Designing a minibinder against desulfoferrodoxin

The target is desulfoferrodoxin from Oscillospiraceae.

Target sequence: MRQTKESLQFLTSDQCPGFAIVPWGLDAPLMCCGQQLQKLVPGQVDAAVEKHQPVVLRQDDTVTVEVGQNHHPMGEEHLIDWVFLQTDCGGHYHLLTAQSQPVCQFVLAPGESPVAVYAHCNLHGLWRQDI

Starting binder sequence: QIIRARALIFAPRFNRRRPQRTFELIQGRDRFELIVELLDEPPGEDETVRLGFTVRPAFDEDEPEGAVRVFEVEDERSGRRARVTVRRLPRRQ

Structure prediction before any mutation:
């Protein structure tokens, strides 16, 4: 069964830092610390699109992501903390820190096709750019 | 309306066999083809060149597919110049 972007989920908790990637949808909730993990929904938080919508640059087997067309600020209290590239056969993630620019690059395997990019802001949630 | 494309190309790599590089830029529903071509002396036999530059092309929303903007950019470190051609591609649905 091929994975689609509708089956991919990102789950978080307000009880601890971190996130879970779920490649296939689950029929039951995931629990952490007695609390159900919450699903991140792309674009749910009303915030500046020009700073959060990922921009994708493709060349050969390389996918470069900048978040966004105006680079998002990167500080300990407010940053883009990770980027995930979904492909037709899996995914790649890249963690960012306050010492980073909101930019990362992925290299695709032969025959691997990019599908979508997700970027996460610790204050303004999940954002998605289809490829 | 004006549709802006922001291309922040960190370091396209050029060598004697690849004096021109082509990129696809995806920004929301807008798509662009970027062609970056070195203008000065070609790289040496074993030389690899990297450029850093920013361009901000602007297109009217009603412009047809294939509309083009051309820029000349210069890498401040090396002084090398390049021509950046930005061509508007069909939008995503």
């Amino acid at each position: 069964m091929r994975q689609t972007k509708e089956s991919l989920q990102f789950l978080t908790s307000d009880q601890c830092p971190g996130f879970a990637i779920v490649p296939w949808g689950l029929d039951a909730p995931l629990m952490c610390c007695g609390q159900q993990l919450q699903k991140l929904v792309p674009g749910q938080v009303d915030a500046a699109v020009e700073k959060h919508q990922p921009v994708v640059l493709r060349q050969d087997d390389t996918v470069t992501v900048e978040v966004g067309q105006n680079h998002h600020p990167m500080g300990e209290e407010h940053l883009i903390d990770w980027v995930f590239l979904q492909t037709d056969c899996g995914g790649h993630y890249h963690l960012l820190t306050a010492q980073s620019q909101p930019v990362c690059q992925f290299v695709l395997a032969p025959g691997e096709s990019p599908v979508a990019v997700y970027a996460h802001c610790n204050l303004h949630g999940l954002w998605r750019q289809d490829i | 309306q004006i549709i802006r494309a922001r291309a922040l190309i960190f370091a396209p790599r050029f060598n004697r066999r690849r004096p021109q590089r082509t990129f696809e830029l995806i920004q929301g529903r807008d798509r662009f083809e970027l062609i970056v071509e070195l203008l000065d002396e070609p790289p040496g036999e074993d030389e690899t060149v990297r450029l850093g530059f920013t361009v901000r092309p602007a297109f009217d929303e009603d412009e047809p597919e294939g509309a083009v903007r051309v820029f000349e950019v210069e890498d401040e470190r090396s002084g090398r110049r390049a021509r950046v051609t930005v061509r508007r591609l069909p939008r995503r649905q």

All structures and binding effects described here are computed predictions, not measurements.

The starting design is the first template, meaning the best design so far, on which swaps are made. The first variant changes binder arginine 21 to leucine and glutamate 24 to tryptophan, both in strand 2. Arg21 hydrogen-bonds to target Gln59, while Glu24 meets target Arg58 through backbone pairing and a salt bridge. The swaps are predicted to impair binding. No reliable bound arrangement emerges, perhaps because hydrophobic side chains cannot replace these polar links.

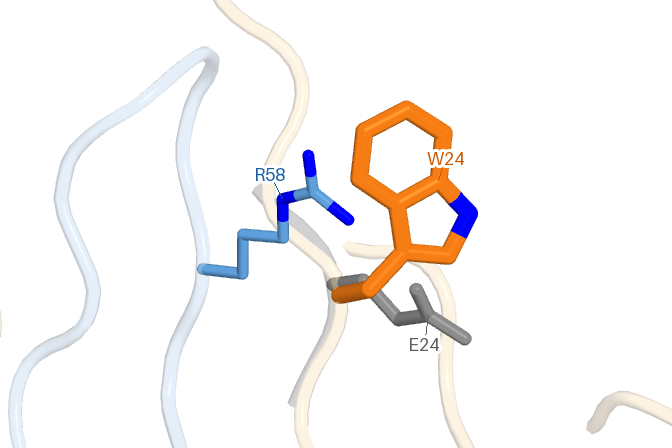
Glutamate 24 to tryptophan beside target Arg58, with the old side chain gray, the new one orange and target residues blue. Here and below, any dashes link polar atoms that lie close in one sampled model; the text follows the consensus of the predictions, so the two can differ.

Next come isoleucine 26 to glutamate in strand 2 and arginine 92 to methionine in a loop. Ile26 pairs its backbone with target Val56 and rests against Val56, Arg58 and Ile131; Arg92 contacts target Asp130 and Ile131. This variant is also predicted to impair binding. Its placement is uncertain, but a charge at position 26 plausibly suits the largely nonpolar patch poorly.

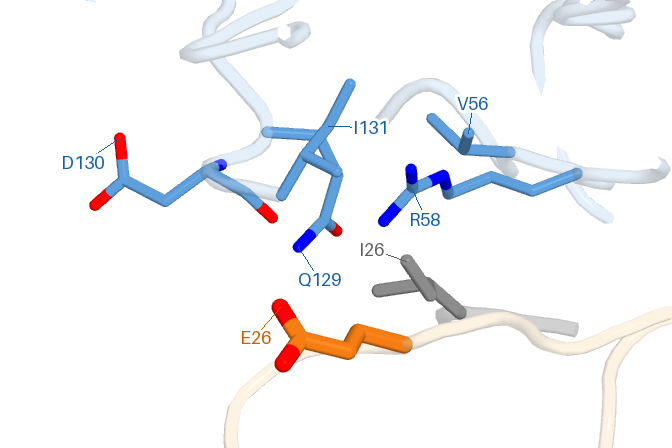
Isoleucine 26 to glutamate, overlaid on the template's pose, near target Val56, Arg58 and Ile131.

Another variant combines arginine 18 to phenylalanine with isoleucine 26 to asparagine. Loop residue Arg18 only grazes target Asp60, whereas Ile26 covers the patch just described. Together they are predicted to impair binding greatly. Again the binder cannot be placed reliably. Both polar replacements hint that position 26 needs a hydrophobic side chain, though neither is tested alone.

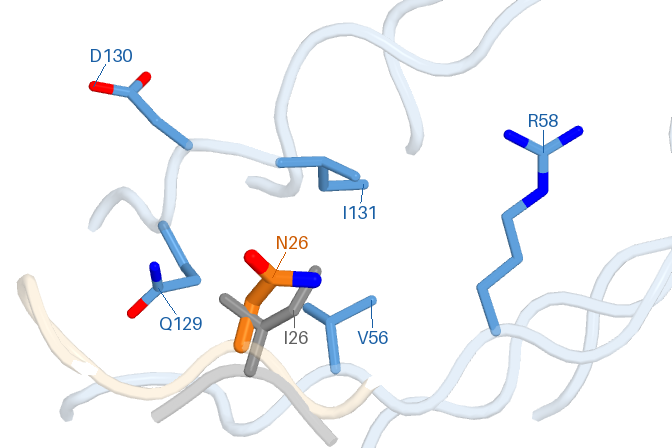
Isoleucine 26 to asparagine near target Val56, Arg58 and Ile131.

Phenylalanine 10 to leucine is tried with glutamine 27 to arginine. Phe10, in strand 1, brushes target Glu66, and Gln27, in strand 2, hydrogen-bonds to target Gln69. The pair is predicted to impair binding. Losing that hydrogen bond could matter, but there is no dependable structure to show the cause.

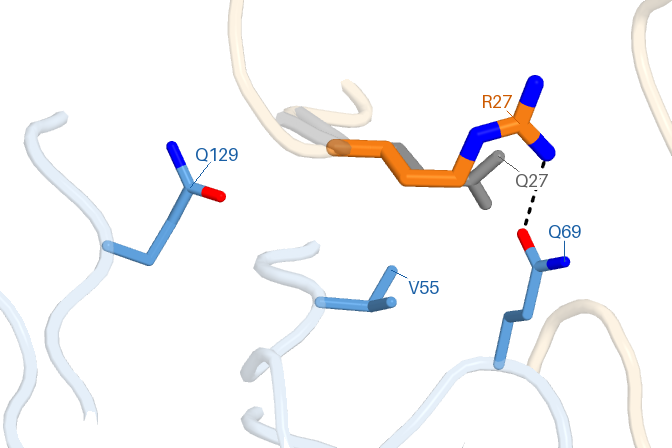
Glutamine 27 to arginine near target Val55, Gln69 and Gln129.

Leucine 8 to arginine alters a strand 1 residue that lies against target Glu66 and His71. This swap is predicted to improve binding greatly, and the variant becomes the template. Arg8 only skims target Leu57, Glu66 and His71. Binder Ile9 gains packing against Leu57, while binder Arg21 and Gln27 lose their hydrogen bonds. A positive charge near Glu66 may help, although such light contacts do not explain the size of the gain.

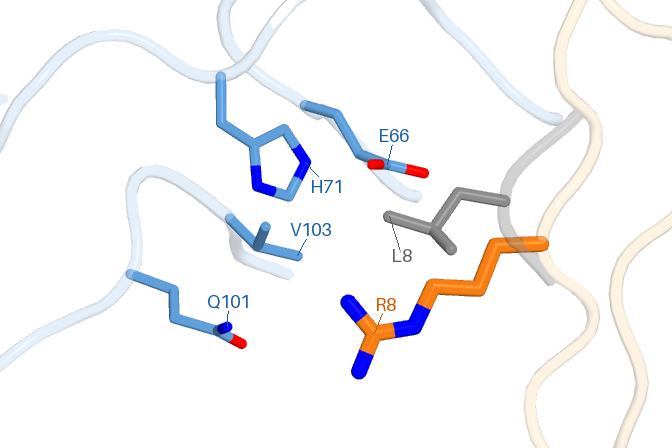
Leucine 8 to arginine near target Glu66 and His71.

Isoleucine 9 to phenylalanine and leucine 25 to methionine change residues on neighboring strands that both touch target Leu57. The combination is predicted to impair binding and is dropped. Both new side chains still reach Leu57, and Met25 adds target Val55, but binder Phe23 loses contact with Leu57, Ile26 its packing against target Val56, and Arg21 its salt bridge to target Asp60. Larger or longer side chains may displace their neighbors here.

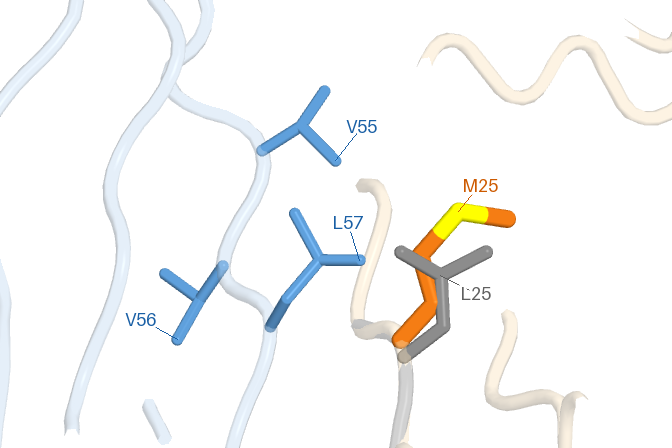
Leucine 25 to methionine beside target Val55, Val56 and Leu57.

Phenylalanine 23 to tyrosine adds a hydroxyl to a strand 2 ring resting on target Leu57 and Gln59. Predicted binding is essentially unchanged, so the template stays. Tyr23 keeps both contacts, suggesting that the ring does the work, although binder Arg21 loses its salt bridge to target Asp60.

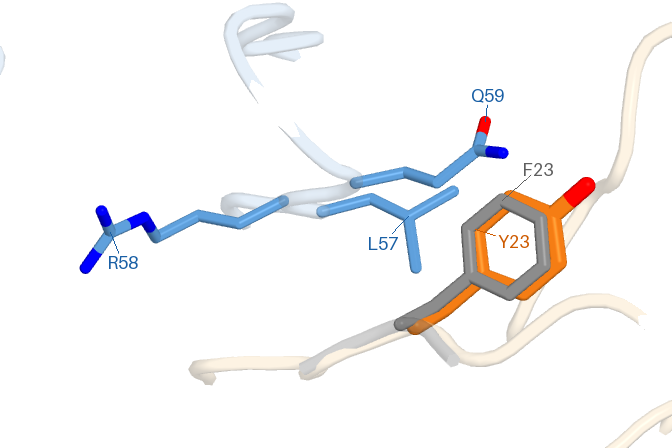
Phenylalanine 23 to tyrosine beside target Leu57, Arg58 and Gln59.

Glycine 52 to asparagine comes with arginine 92 to lysine. Gly52, in strand 4, has no lasting target contact. Arg92 lies against target Asp130 and Ile131 and hydrogen-bonds to the Ile131 backbone, but sits near the like charge of target Lys5. The swaps are predicted to improve binding, and both enter the template. Lys92 scarcely reaches Ile131, and Asn52 stays off the interface. Reduced repulsion or an effect on the binder's fold is conceivable, but the contacts give no clear explanation.

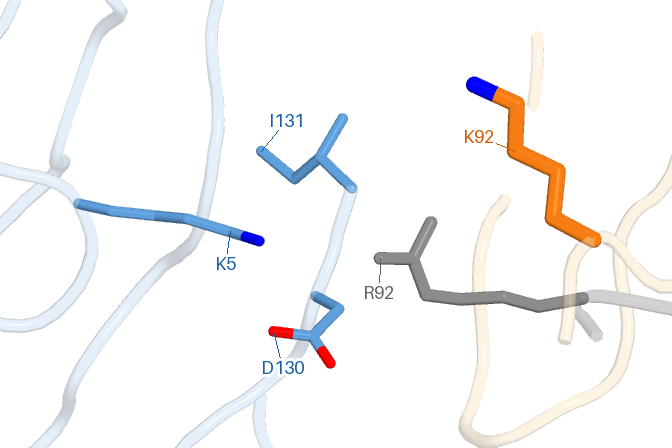
Arginine 92 to lysine near target Lys5, Asp130 and Ile131.

The next variant carries glutamine 27 to leucine and arginine 31 to methionine. Gln27 nestles against target Val55 and Gln69, while Arg31, in strand 3, grazes target Asp130 and Ile131. These swaps are predicted to impair binding severely and are not kept. The binder shifts, Leu27 retains only Gln69, and Met31 makes no stable contact. Either original polar residue may help position the binder.

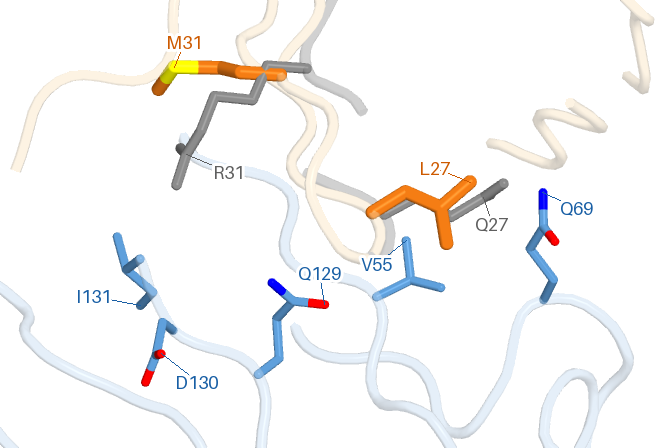
Glutamine 27 to leucine and arginine 31 to methionine near target Val55, Gln69, Asp130 and Ile131.

Arginine 21 to leucine returns, now with glycine 28 to methionine. Arg21 forms a salt bridge with target Asp60, and the backbone of loop residue Gly28 hydrogen-bonds to target Gln129. Predicted binding is greatly impaired, and the template stands. Met28 keeps the backbone bond and adds packing against target Val49 and Gln53, but Leu21 merely brushes target Gln59, which binder Phe23 no longer rests on. The lost polar link or lost glycine flexibility may outweigh the added packing.

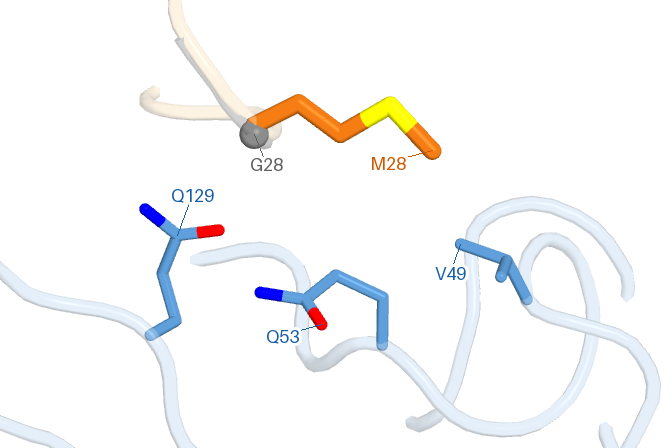
Glycine 28 to methionine near target Val49, Gln53 and Gln129.

Arginine 6 to tyrosine replaces a strand 1 residue in faint contact with target Gln69. The swap is predicted to impair binding, so Arg6 stays. Tyr6 actually makes fuller contact with Gln69, but it removes a positive charge near target Glu66, which may be worth more.

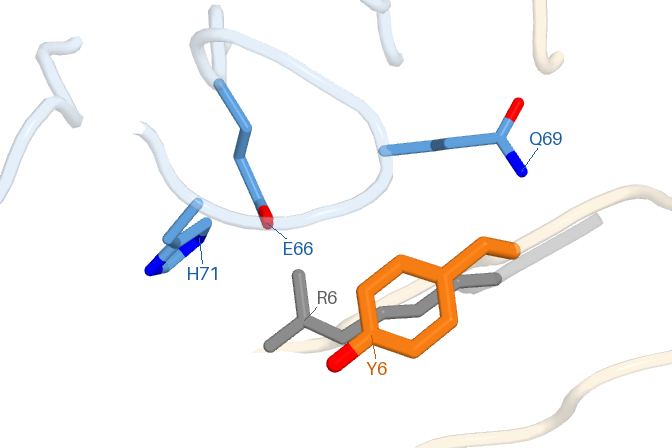
Arginine 6 to tyrosine near target Glu66, Gln69 and His71.

Phenylalanine 23 to tyrosine is now paired with glutamate 24 to glutamine. Phe23 covers target Leu57 and Gln59, and Glu24 has its backbone pairing and salt bridge with target Arg58. The variant is predicted to impair binding and is set aside. Ring contacts and backbone pairing survive, but the salt bridges to target Arg58 and Asp60 disappear. Since tyrosine alone makes little difference on an earlier template, the lost charge at position 24 is the likelier cause.

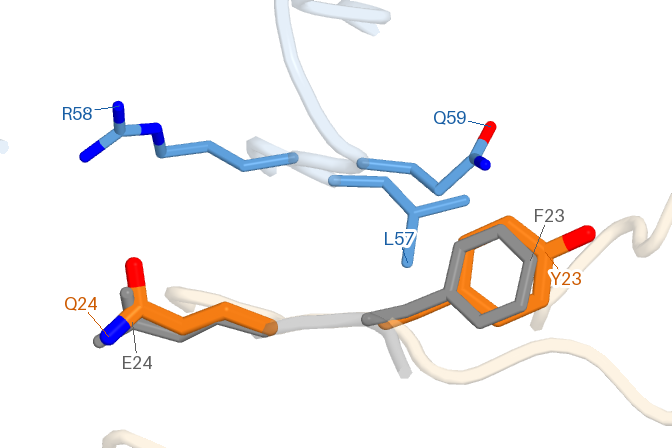
Phenylalanine 23 to tyrosine and glutamate 24 to glutamine beside target Leu57, Arg58 and Gln59.

Arginine 21 to glutamine is combined with proline 57 to phenylalanine. Arg21 bridges to target Asp60, while binder Pro57, in strand 4, has no lasting target contact. The pair is predicted to improve binding, and both swaps join the template. Gln21 hydrogen-bonds to target Gln59, and Phe57 remains off the interface. Position 21 apparently needs no charge, but the gain could come from either that hydrogen bond or a more regular strand without proline.

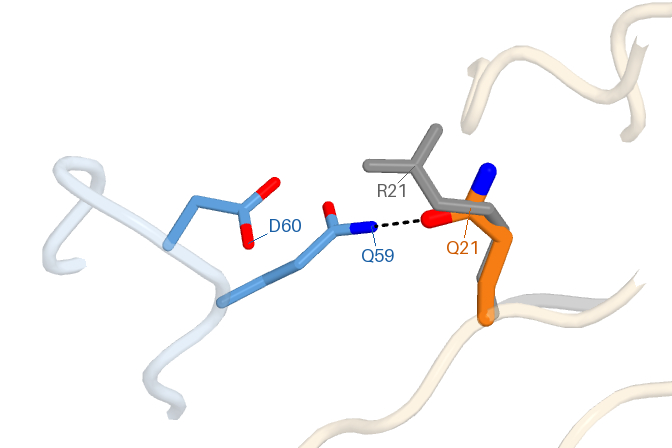
Arginine 21 to glutamine near target Gln59 and Asp60.

Leucine 25 to isoleucine reshapes a side chain lying against target Val55 and Leu57. It is predicted to impair binding, and leucine is retained. Ile25 keeps Leu57 but loses Val55, although binder Arg8 and Ile26 gain contacts elsewhere. Branching closer to the backbone probably fits this spot less well.

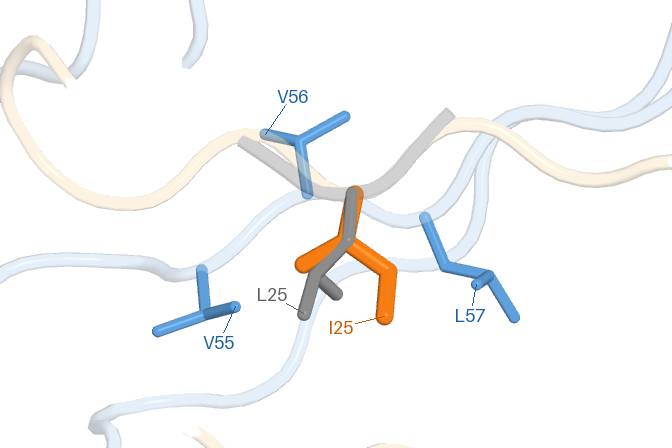
Leucine 25 to isoleucine beside target Val55, Val56 and Leu57.

Arginine 8 to methionine and proline 12 to glycine both fall in strand 1. In this template Arg8 forms a salt bridge with target Glu66, and Pro12 skims target Gln59. Predicted binding is impaired, so neither is kept. Met8 touches Glu66 and bonds to it through the backbone but cannot pair charges, and Gly12 makes no stable contact. This fits a preference for positive charge at position 8, though glycine may also loosen the strand.

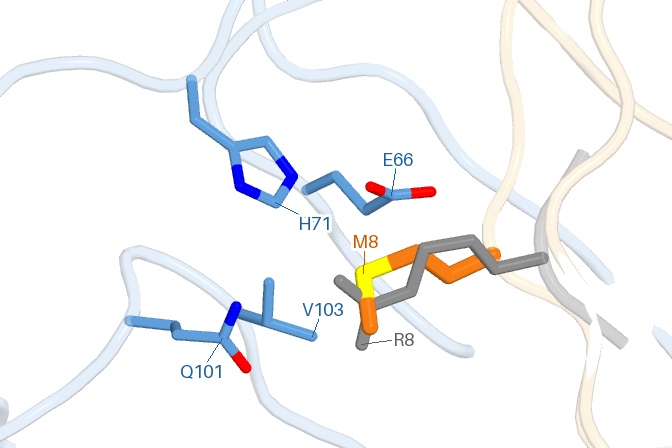
Arginine 8 to methionine near target Glu66 and His71.

Lysine 92 to arginine reverses an earlier swap, at a residue now hydrogen-bonded to the backbone of target Ile131. Binding is predicted to stay about the same, and lysine remains. Arg92 keeps that bond and adds contact with target Asp130. The two seem interchangeable, hinting that the earlier gain owes more to binder Asn52.

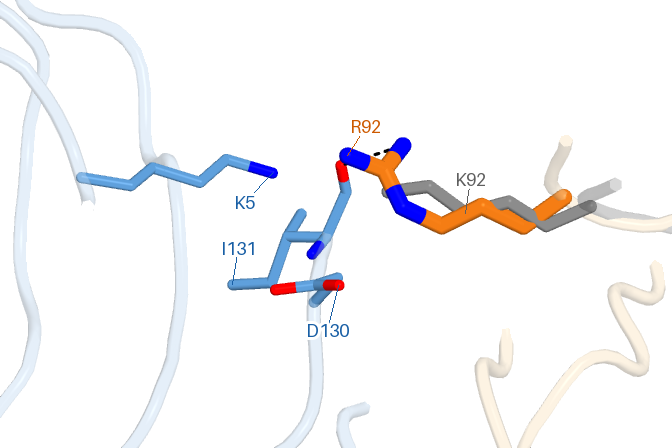
Lysine 92 to arginine near target Lys5, Asp130 and Ile131.

The best design carries leucine 8 to arginine, arginine 21 to glutamine, glycine 52 to asparagine, proline 57 to phenylalanine and arginine 92 to lysine. Together these are predicted to improve binding greatly over the start, with a confidently modelled interface.

Final binder sequence: QIIRARARIFAPRFNRRRPQQTFELIQGRDRFELIVELLDEPPGEDETVRLNFTVRFAFDEDEPEGAVRVFEVEDERSGRRARVTVRRLPRKQ

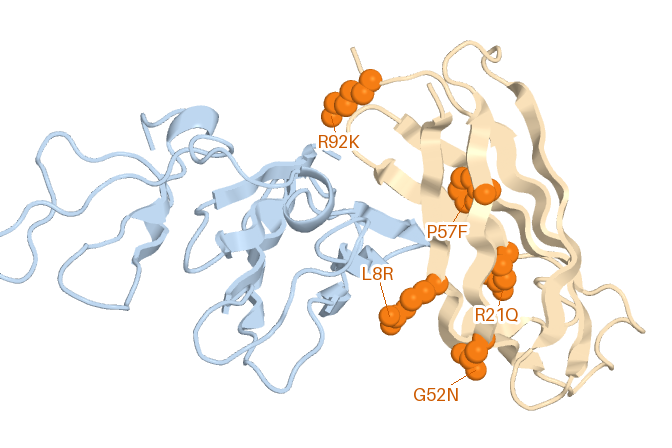
The whole final complex, with the target pale blue, the binder pale orange and side chains that differ from the start as orange spheres.

The predictions favor a binder whose strand 2 pairs with the target's strand, joining the backbones of binder positions 24 and 26 to target Arg58 and Val56. Hydrophobic side chains cover target Val55, Val56, Leu57 and Ile131: isoleucine at binder positions 9 and 26, leucine at 25, and phenylalanine or tyrosine at 23. Around them, the predictions favor arginine at 6 and 8 near target Glu66 and, on the weaker evidence of paired swaps, glutamate at 24, glutamine at 21 and 27, and glycine at 28. Position 92 accepts lysine or arginine, and strand 4 may matter without touching the target. They disfavor polar residues at 26, reshaped side chains at 25, and trading the surrounding polar residues for hydrophobic ones, even where that adds contact.